The target was a Mycoplasma protein annotated as a ribonucleoprotein, possibly a single domain of it. The binding site consisted mostly of loops, which placed aromatic side chains and exposed backbone among polar and charged residues.

Target sequence: MELWYASRTGKVERIVSKLGFRDVHKILSGEEKASDEYVLFTYTDGYGEIPLIVDSFLSRNFHLLRGVAGSGNRNFGRNFCRSVELIHERYKVPILMKFDLGGNEESIEELRNILINLSLR

Starting minibinder, 67 residues: MEIYNSLSKEKQRRIEKLFPKFIEEVDRKHGLVGKEQFYRLAREFYRKNGFSEKEIEGAIEYIKDQN

Predicted starting complex, target first:
């Protein structure tokens, strides 16, 4: 199980660093190829959009995608983590976690346990 | 966040406090909008709330960091 992430301002990257997941990859261009089943951790662009590099990566790697998590701010209201909702709808993968801001210890531990359980399958 | 972090703590606090009010206004007046229009509306909102052009660019940095 691989973890792929996109981070514009470092917020996603900080959460990922706290997960302690071993096989971690950053999306830089969207042209990268996953080598195994993976989960995606992304941000939301603009007012509820999938980031372009993430959309590009997914178009090439959707067959290995097994789940999606995201970060955002609840002040976005109904567009909070909307990129995660759109990916869930388009690729039919579970939403693993939506983080408000940097999350908290409980939510980070919960995602860590979800990732462990997915890796055991 | 270079510009945002260079602003006074008072300006930073005002930017943060106004952000949910901006979101409410966009949702009510426009609904879903694309990225280009969203940031254009953000600049207009902060300008009418008395922010300078430098401070507005700081507000845009803040908004991008929240998503």
């Amino acid at each position: 199980m691989e973890l792929w992430y996109a981070s514009r301002t470092g917020k996603v990257e900080r959460i990922v660093s706290k997960l302690g997941f071993r096989d971690v990859h950053k999306i830089l261009s969207g042209e990268e190829k996953a080598s195994d089943e993976y989960v995606l951790f992304t941000y939301t662009d603009g007012y509820g959009e999938i980031p372009l590099i993430v959309d590009s990566f997914l178009s090439r790697n959707f067959h290995l995608l097994r789940g999606v998590a995201g970060s955002g701010n609840r002040n976005f209201g109904r567009n909070f983590c909307r990129s995660v909702e759109l990916i869930h709808e388009r690729y039919k993968v579970p939403i693993l976690m939506k983080f408000d801001l940097g999350g908290n210890e409980e939510s980070i531990e919960e995602l860590r346990n979800i990732l462990i359980n997915l890796s055991l399958r | 966040m270079e510009i945002y972090n260079s602003l006074s703590k008072e300006k930073q606090r005002r930017i943060e406090k106004l952000f949910p009010k901006f979101i409410e206004e966009v949702d009510r007046k426009h609904g879903l909008v694309g990225k280009e229009q969203f940031y254009r509306l953000a600049r207009e909102f902060y300008r009418k709330n008395g922010f300078s052009e430098k401070e507005i660019e700081g507000a845009i940095e803040y908004i991008k960091d929240q998503n």

All structures and binding effects described here were predicted, and none was measured.

In the starting model, F19, I23 and V26 of binder helix 2 and F38 of helix 3 gathered around the target's Y47 and F76. The binder's D27 and K35 formed salt bridges with target R78 and D45, respectively, while its C-terminal residues hydrogen-bonded to several target loops. Each mutant was made from the best design so far, initially this one.

The double mutant F19L/K64H scored far below the starting design. In helix 2, F19 had rested against target N75 and F76, and in helix 4, K64 had made a backbone hydrogen bond to target R8. The mutant could not be placed reliably on the target, and the loss could not be assigned to either mutation alone.

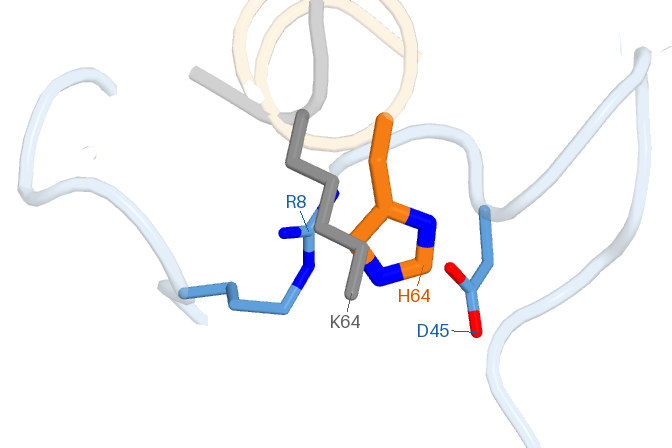
K64H is shown near target R8 and D45, with the old side chain in gray, the new one in orange and target residues in blue. These views use one predicted model apiece and draw its polar contacts as dashes; the text goes by what most predictions agree on, which may be fewer bonds.

I23R also underperformed the starting design by a wide margin in silico. The isoleucine, in helix 2, had packed against target Y47 and F76, whereas arginine gave no dependable binding arrangement. A long, charged side chain was probably hard to accommodate against these two rings.

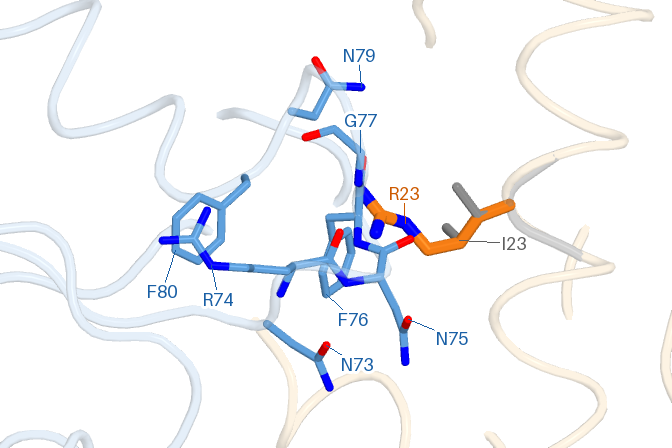
I23R is laid onto the earlier design's pose, beside target N73, R74, N75, F76, G77, N79 and F80.

I23L came out far ahead in the prediction and became the best design so far. Leucine kept the contacts with target Y47 and F76 and added N75. Elsewhere in the binder, P20 replaced F19 against target N75, Y39 gained a hydrogen bond to the backbone of target G46, and K64 packed against target R8. Leucine and isoleucine are the same size but branch at different carbons, so the gain probably came from a better fit of shape.

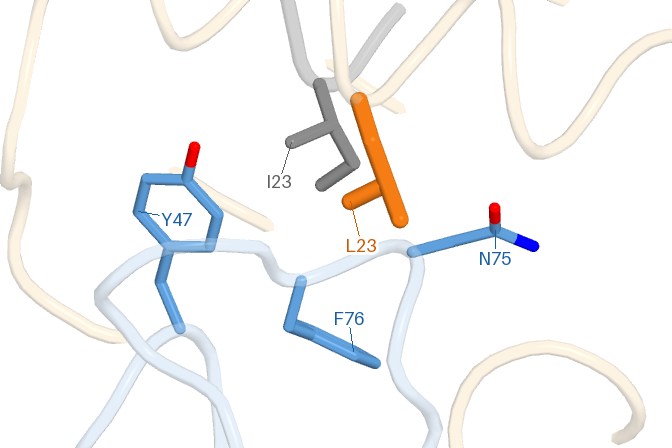
I23L is shown with target Y47, N75 and F76.

Made on this new background, Y39R/N67L scored far below it. Y39, in helix 3, had lain against target G46 and bonded to its backbone. The terminal N67 had hydrogen-bonded to target R8 and the backbone of T44 and G46, while touching T44 and F76. No trustworthy complex emerged for the mutant. Leucine cannot form side-chain hydrogen bonds and arginine lacks tyrosine's ring, so either change could have been responsible.

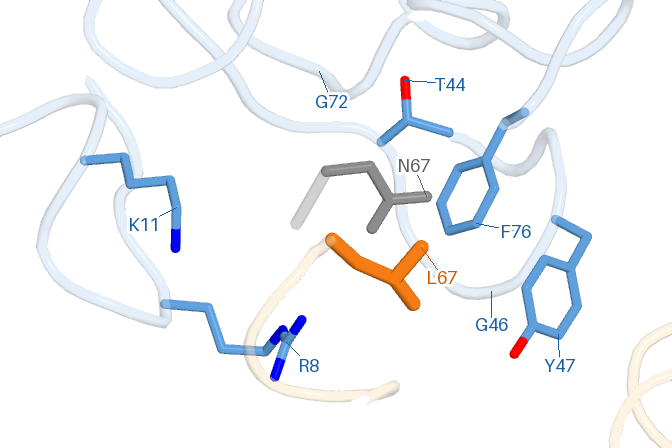
N67L is shown among target R8, K11, T44, G46, Y47, G72 and F76.

With L23T, the design fell far behind in the prediction. Leucine had reached target Y47, N75 and F76, but the threonine mutant had no well-defined position on the target. Threonine is shorter, more polar and, like isoleucine, branched next to the backbone, which suggested that this spot favored both the reach and the shape of leucine.

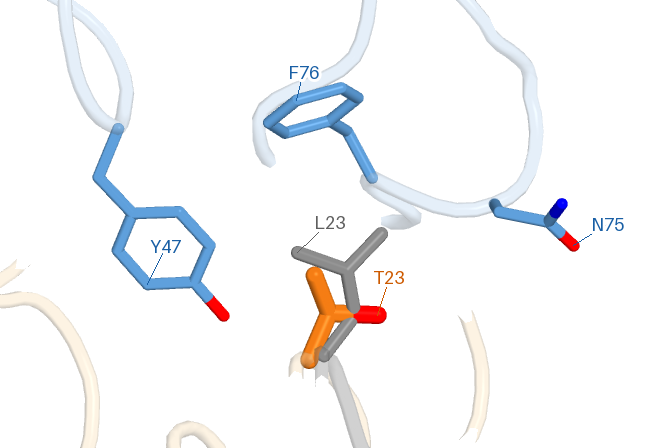
L23T is superimposed on the earlier design's pose, with target Y47, N75 and F76.

Y39L, a single mutation, greatly underperformed the best design so far in silico. The packing and hydrogen bond to target G46 disappeared, and leucine found no lasting contact in their place. Binder K35 shifted its packing from target E49 to D45 and G46, while binder P20 and K64 lost their packing on target N75 and R8. Hydrophobicity alone apparently could not replace a ring tipped with a hydroxyl group.

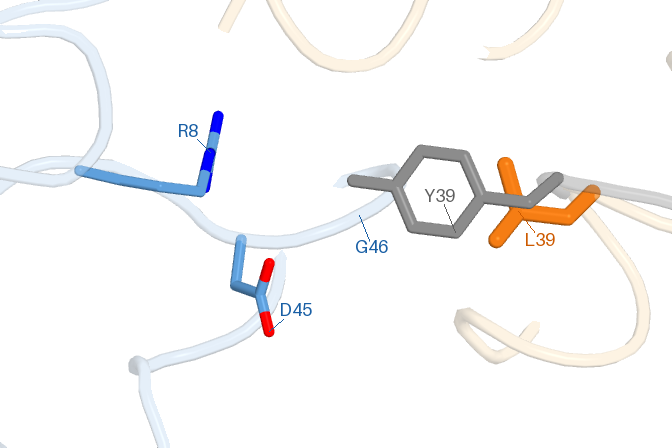
Y39L is shown with target R8, D45 and G46.

In helix 4, D65Y scored far below the best design so far. Tyrosine preserved the packing on target T9 and the backbone hydrogen bond to K11, but exchanged aspartate's hydrogen bond to T9 for one to target R14. The contacts that binder P20, Y39 and K64 had gained with I23L were also lost. The bulky ring may have reached its new partner at the cost of unsettling the wider interface.

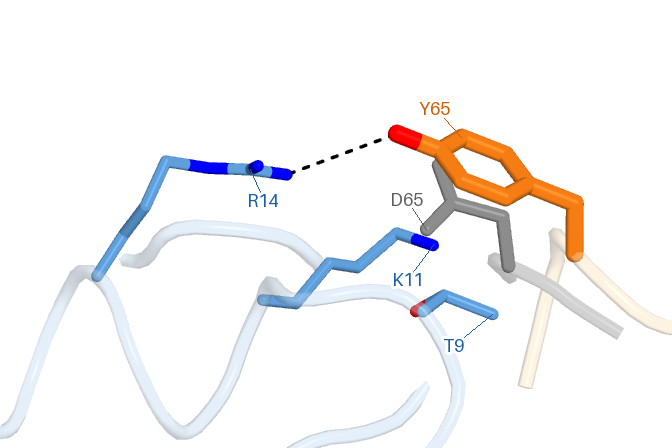
D65Y is shown with target T9, K11 and R14.

The pair F19Y/F38L came out far behind in the prediction. Binder F19 had touched target F76, and F38 had covered target G46 and Y47. With a hydroxyl added to one ring and the other ring removed, the binder's placement became uncertain, and the two effects could not be separated.

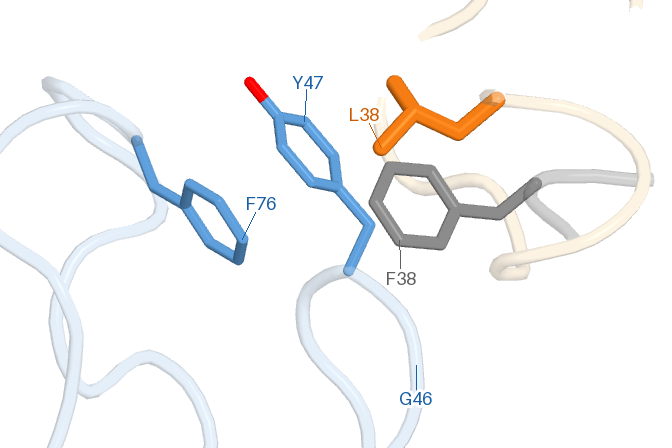
F38L is shown with target G46, Y47 and F76.

F38Q on its own likewise scored far below the best design so far. No reliable complex was modelled once glutamine replaced the ring lying on target G46 and Y47. Glycine leaves its backbone open to a flat neighbor, and phenylalanine probably covered that surface and the adjacent tyrosine better than a flexible amide could.

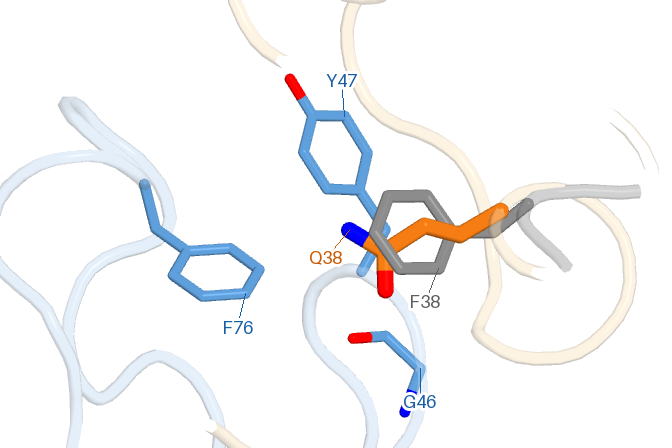
F38Q is laid onto the earlier design's pose, next to target G46, Y47 and F76.

F19L/G34K outperformed the best design so far in silico, and both mutations were carried forward with I23L. Binder residue 19 gave up its packing on target F76 and only grazed N73, while loop residue 34 remained in marginal contact with target E49. The new interactions lay elsewhere: binder V33 packed against target Y47, Y39 hydrogen-bonded to target D45, and D65 formed a salt bridge with target R14. The benefit thus seemed indirect, perhaps a small change in how the binder sat, and neither mutation could be credited alone. F19L had also been part of the first mutant, so its presence did not by itself decide the outcome.

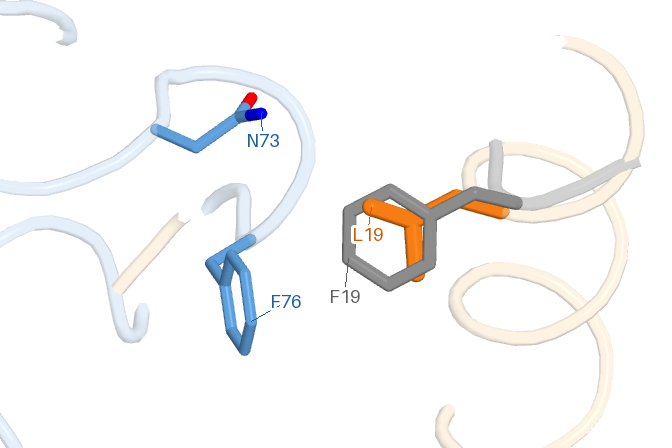
F19L is shown with target N73 and F76.

F38S put the updated design far behind in the prediction. The phenylalanine had by then been contacting target G46, Y47 and F76, and serine left the binder without a convincing docked position. As with glutamine, the likely cause was the loss of a broad nonpolar surface.

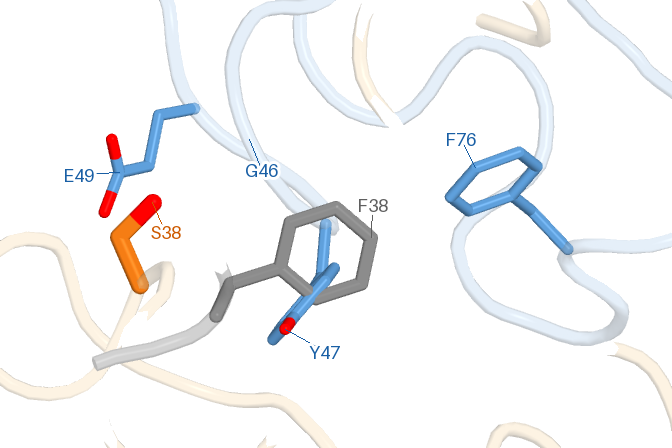
F38S is shown with target G46, Y47, E49 and F76.

V33P scored about level with the best design so far and was not kept. In the loop between binder helices 2 and 3, proline packed against target Y47 as valine had, although neighboring L32 lost its contact with target R82. Either compact, nonpolar side chain appeared able to serve here.

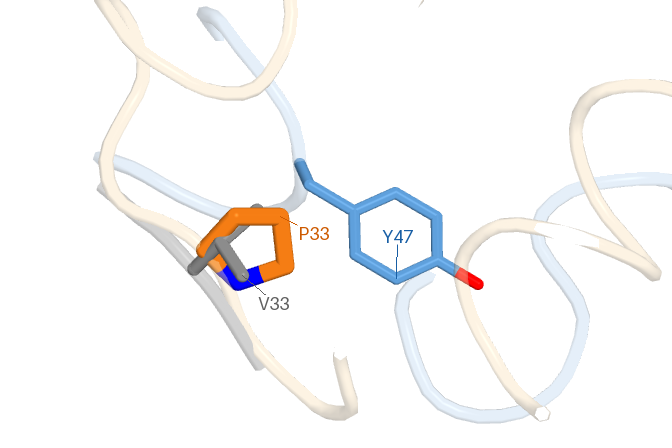
V33P is shown beside target Y47.

The combination Y39Q/D65S underperformed in silico. Y39 had hydrogen-bonded to target R8, D45 and the G46 backbone, whereas glutamine made no persistent contact. Serine at binder position 65 still touched target T9 but lost the hydrogen bond to it and the salt bridge with target R14. Both mutations removed polar interactions, so both may have contributed.

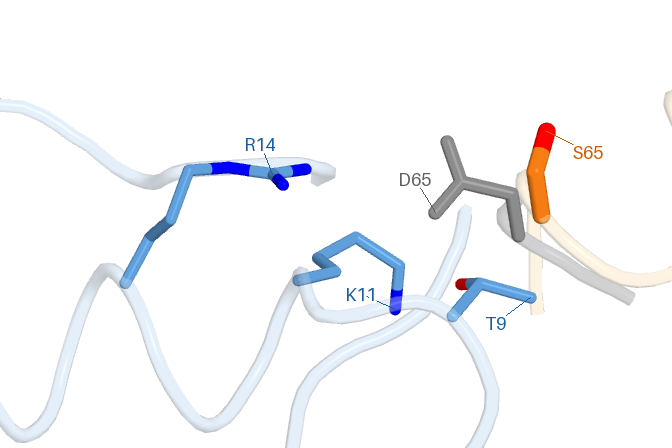
D65S is shown with target T9, K11 and R14.

M1S/I63Y scored far below the best design so far. Binder M1 had made no stable contact, and I63, in helix 4, had only brushed target F76, yet the mutant could not be docked with confidence. These sparse contacts did not explain the result, though the larger tyrosine may have crowded the interface or the binder's own core.

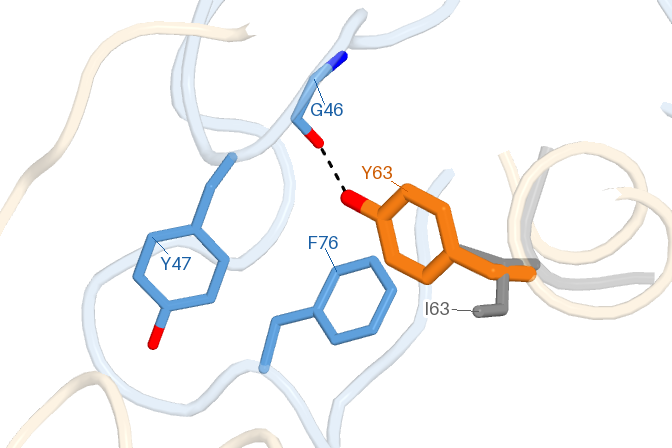
I63Y is shown with target G46, Y47 and F76.

L32Q came out ahead in the prediction and was adopted as the best design so far. This loop leucine had packed against target Y47 and R82. Glutamine instead hydrogen-bonded to target N79 and the backbone of Y47, while binder F38 lost its contact with target F76. A polar side chain may have suited this polar part of the site better than a large hydrophobic one.

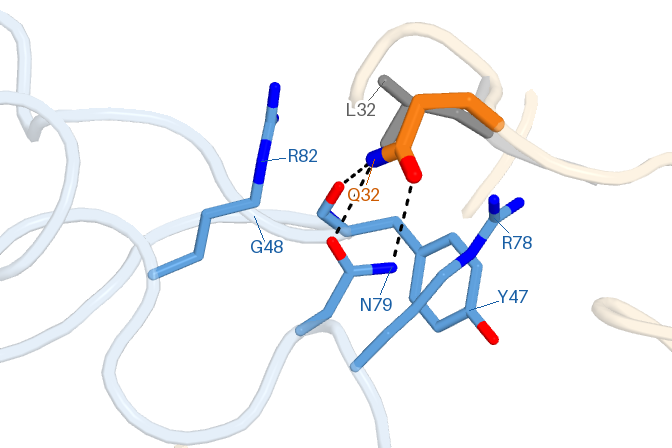
L32Q is shown with target Y47, G48, R78, N79 and R82.

Q32A left the prediction essentially unchanged, so glutamine stayed. Alanine lost both hydrogen bonds and made only glancing contact with target R78. Those bonds therefore seemed dispensable, and the preceding gain may have owed more to removing leucine than to adding glutamine.

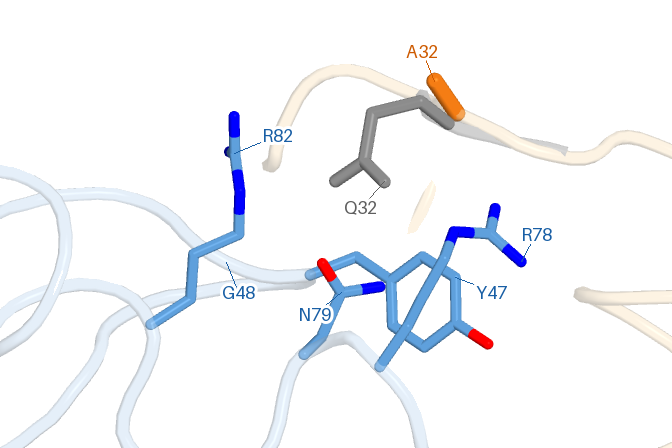
Q32A is shown with target Y47, G48, R78, N79 and R82.

V33A underperformed the best design so far by a large margin in silico. Valine had rested against target Y47, and with alanine the model found no dependable placement. Since proline had been tolerated earlier, the position probably needed more nonpolar bulk than a single methyl group supplied.

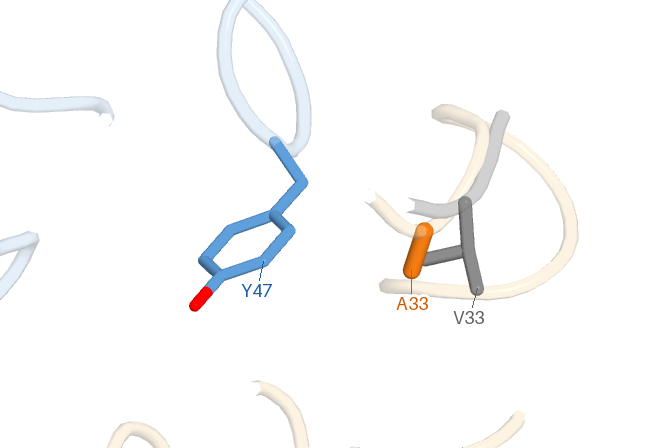
V33A is superimposed on the earlier design's pose, beside target Y47.

The best design overall carried F19L/I23L/L32Q/G34K. It scored far above the starting design, and its interface was predicted with confidence.

Final sequence: MEIYNSLSKEKQRRIEKLLPKFLEEVDRKHGQVKKEQFYRLAREFYRKNGFSEKEIEGAIEYIKDQN

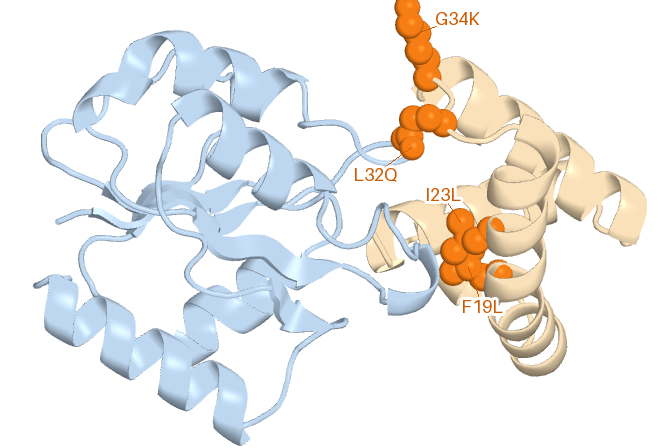
The final complex is shown with the target in pale blue, the binder in pale orange and the side chains that differ from the start as orange spheres.

Taken together, the predictions favored a binder that surrounded target G46, Y47 and F76 with closely fitting nonpolar groups. In the binder, this meant leucine at position 23, phenylalanine at 38 and valine or proline at 33. They also favored tyrosine at 39, bonding to target R8, D45 and the G46 backbone, and aspartate at 65, engaging target T9 and R14. Position 32 did about equally well with glutamine or alanine, while L19 and K34 were supported only as a pair. Binder P20, V26, D27, K35, K64, Q66 and N67 completed the modelled interface with packing, salt bridges and hydrogen bonds, although none was mutated alone.

The predictions disfavored arginine or a β-branched residue at binder position 23, alanine at 33, polar replacements at 38, loss of the tyrosine at 39 and a bulky ring at 65. Around this target's aromatic residues, they rewarded a side chain of suitable shape and size over one that was merely hydrophobic.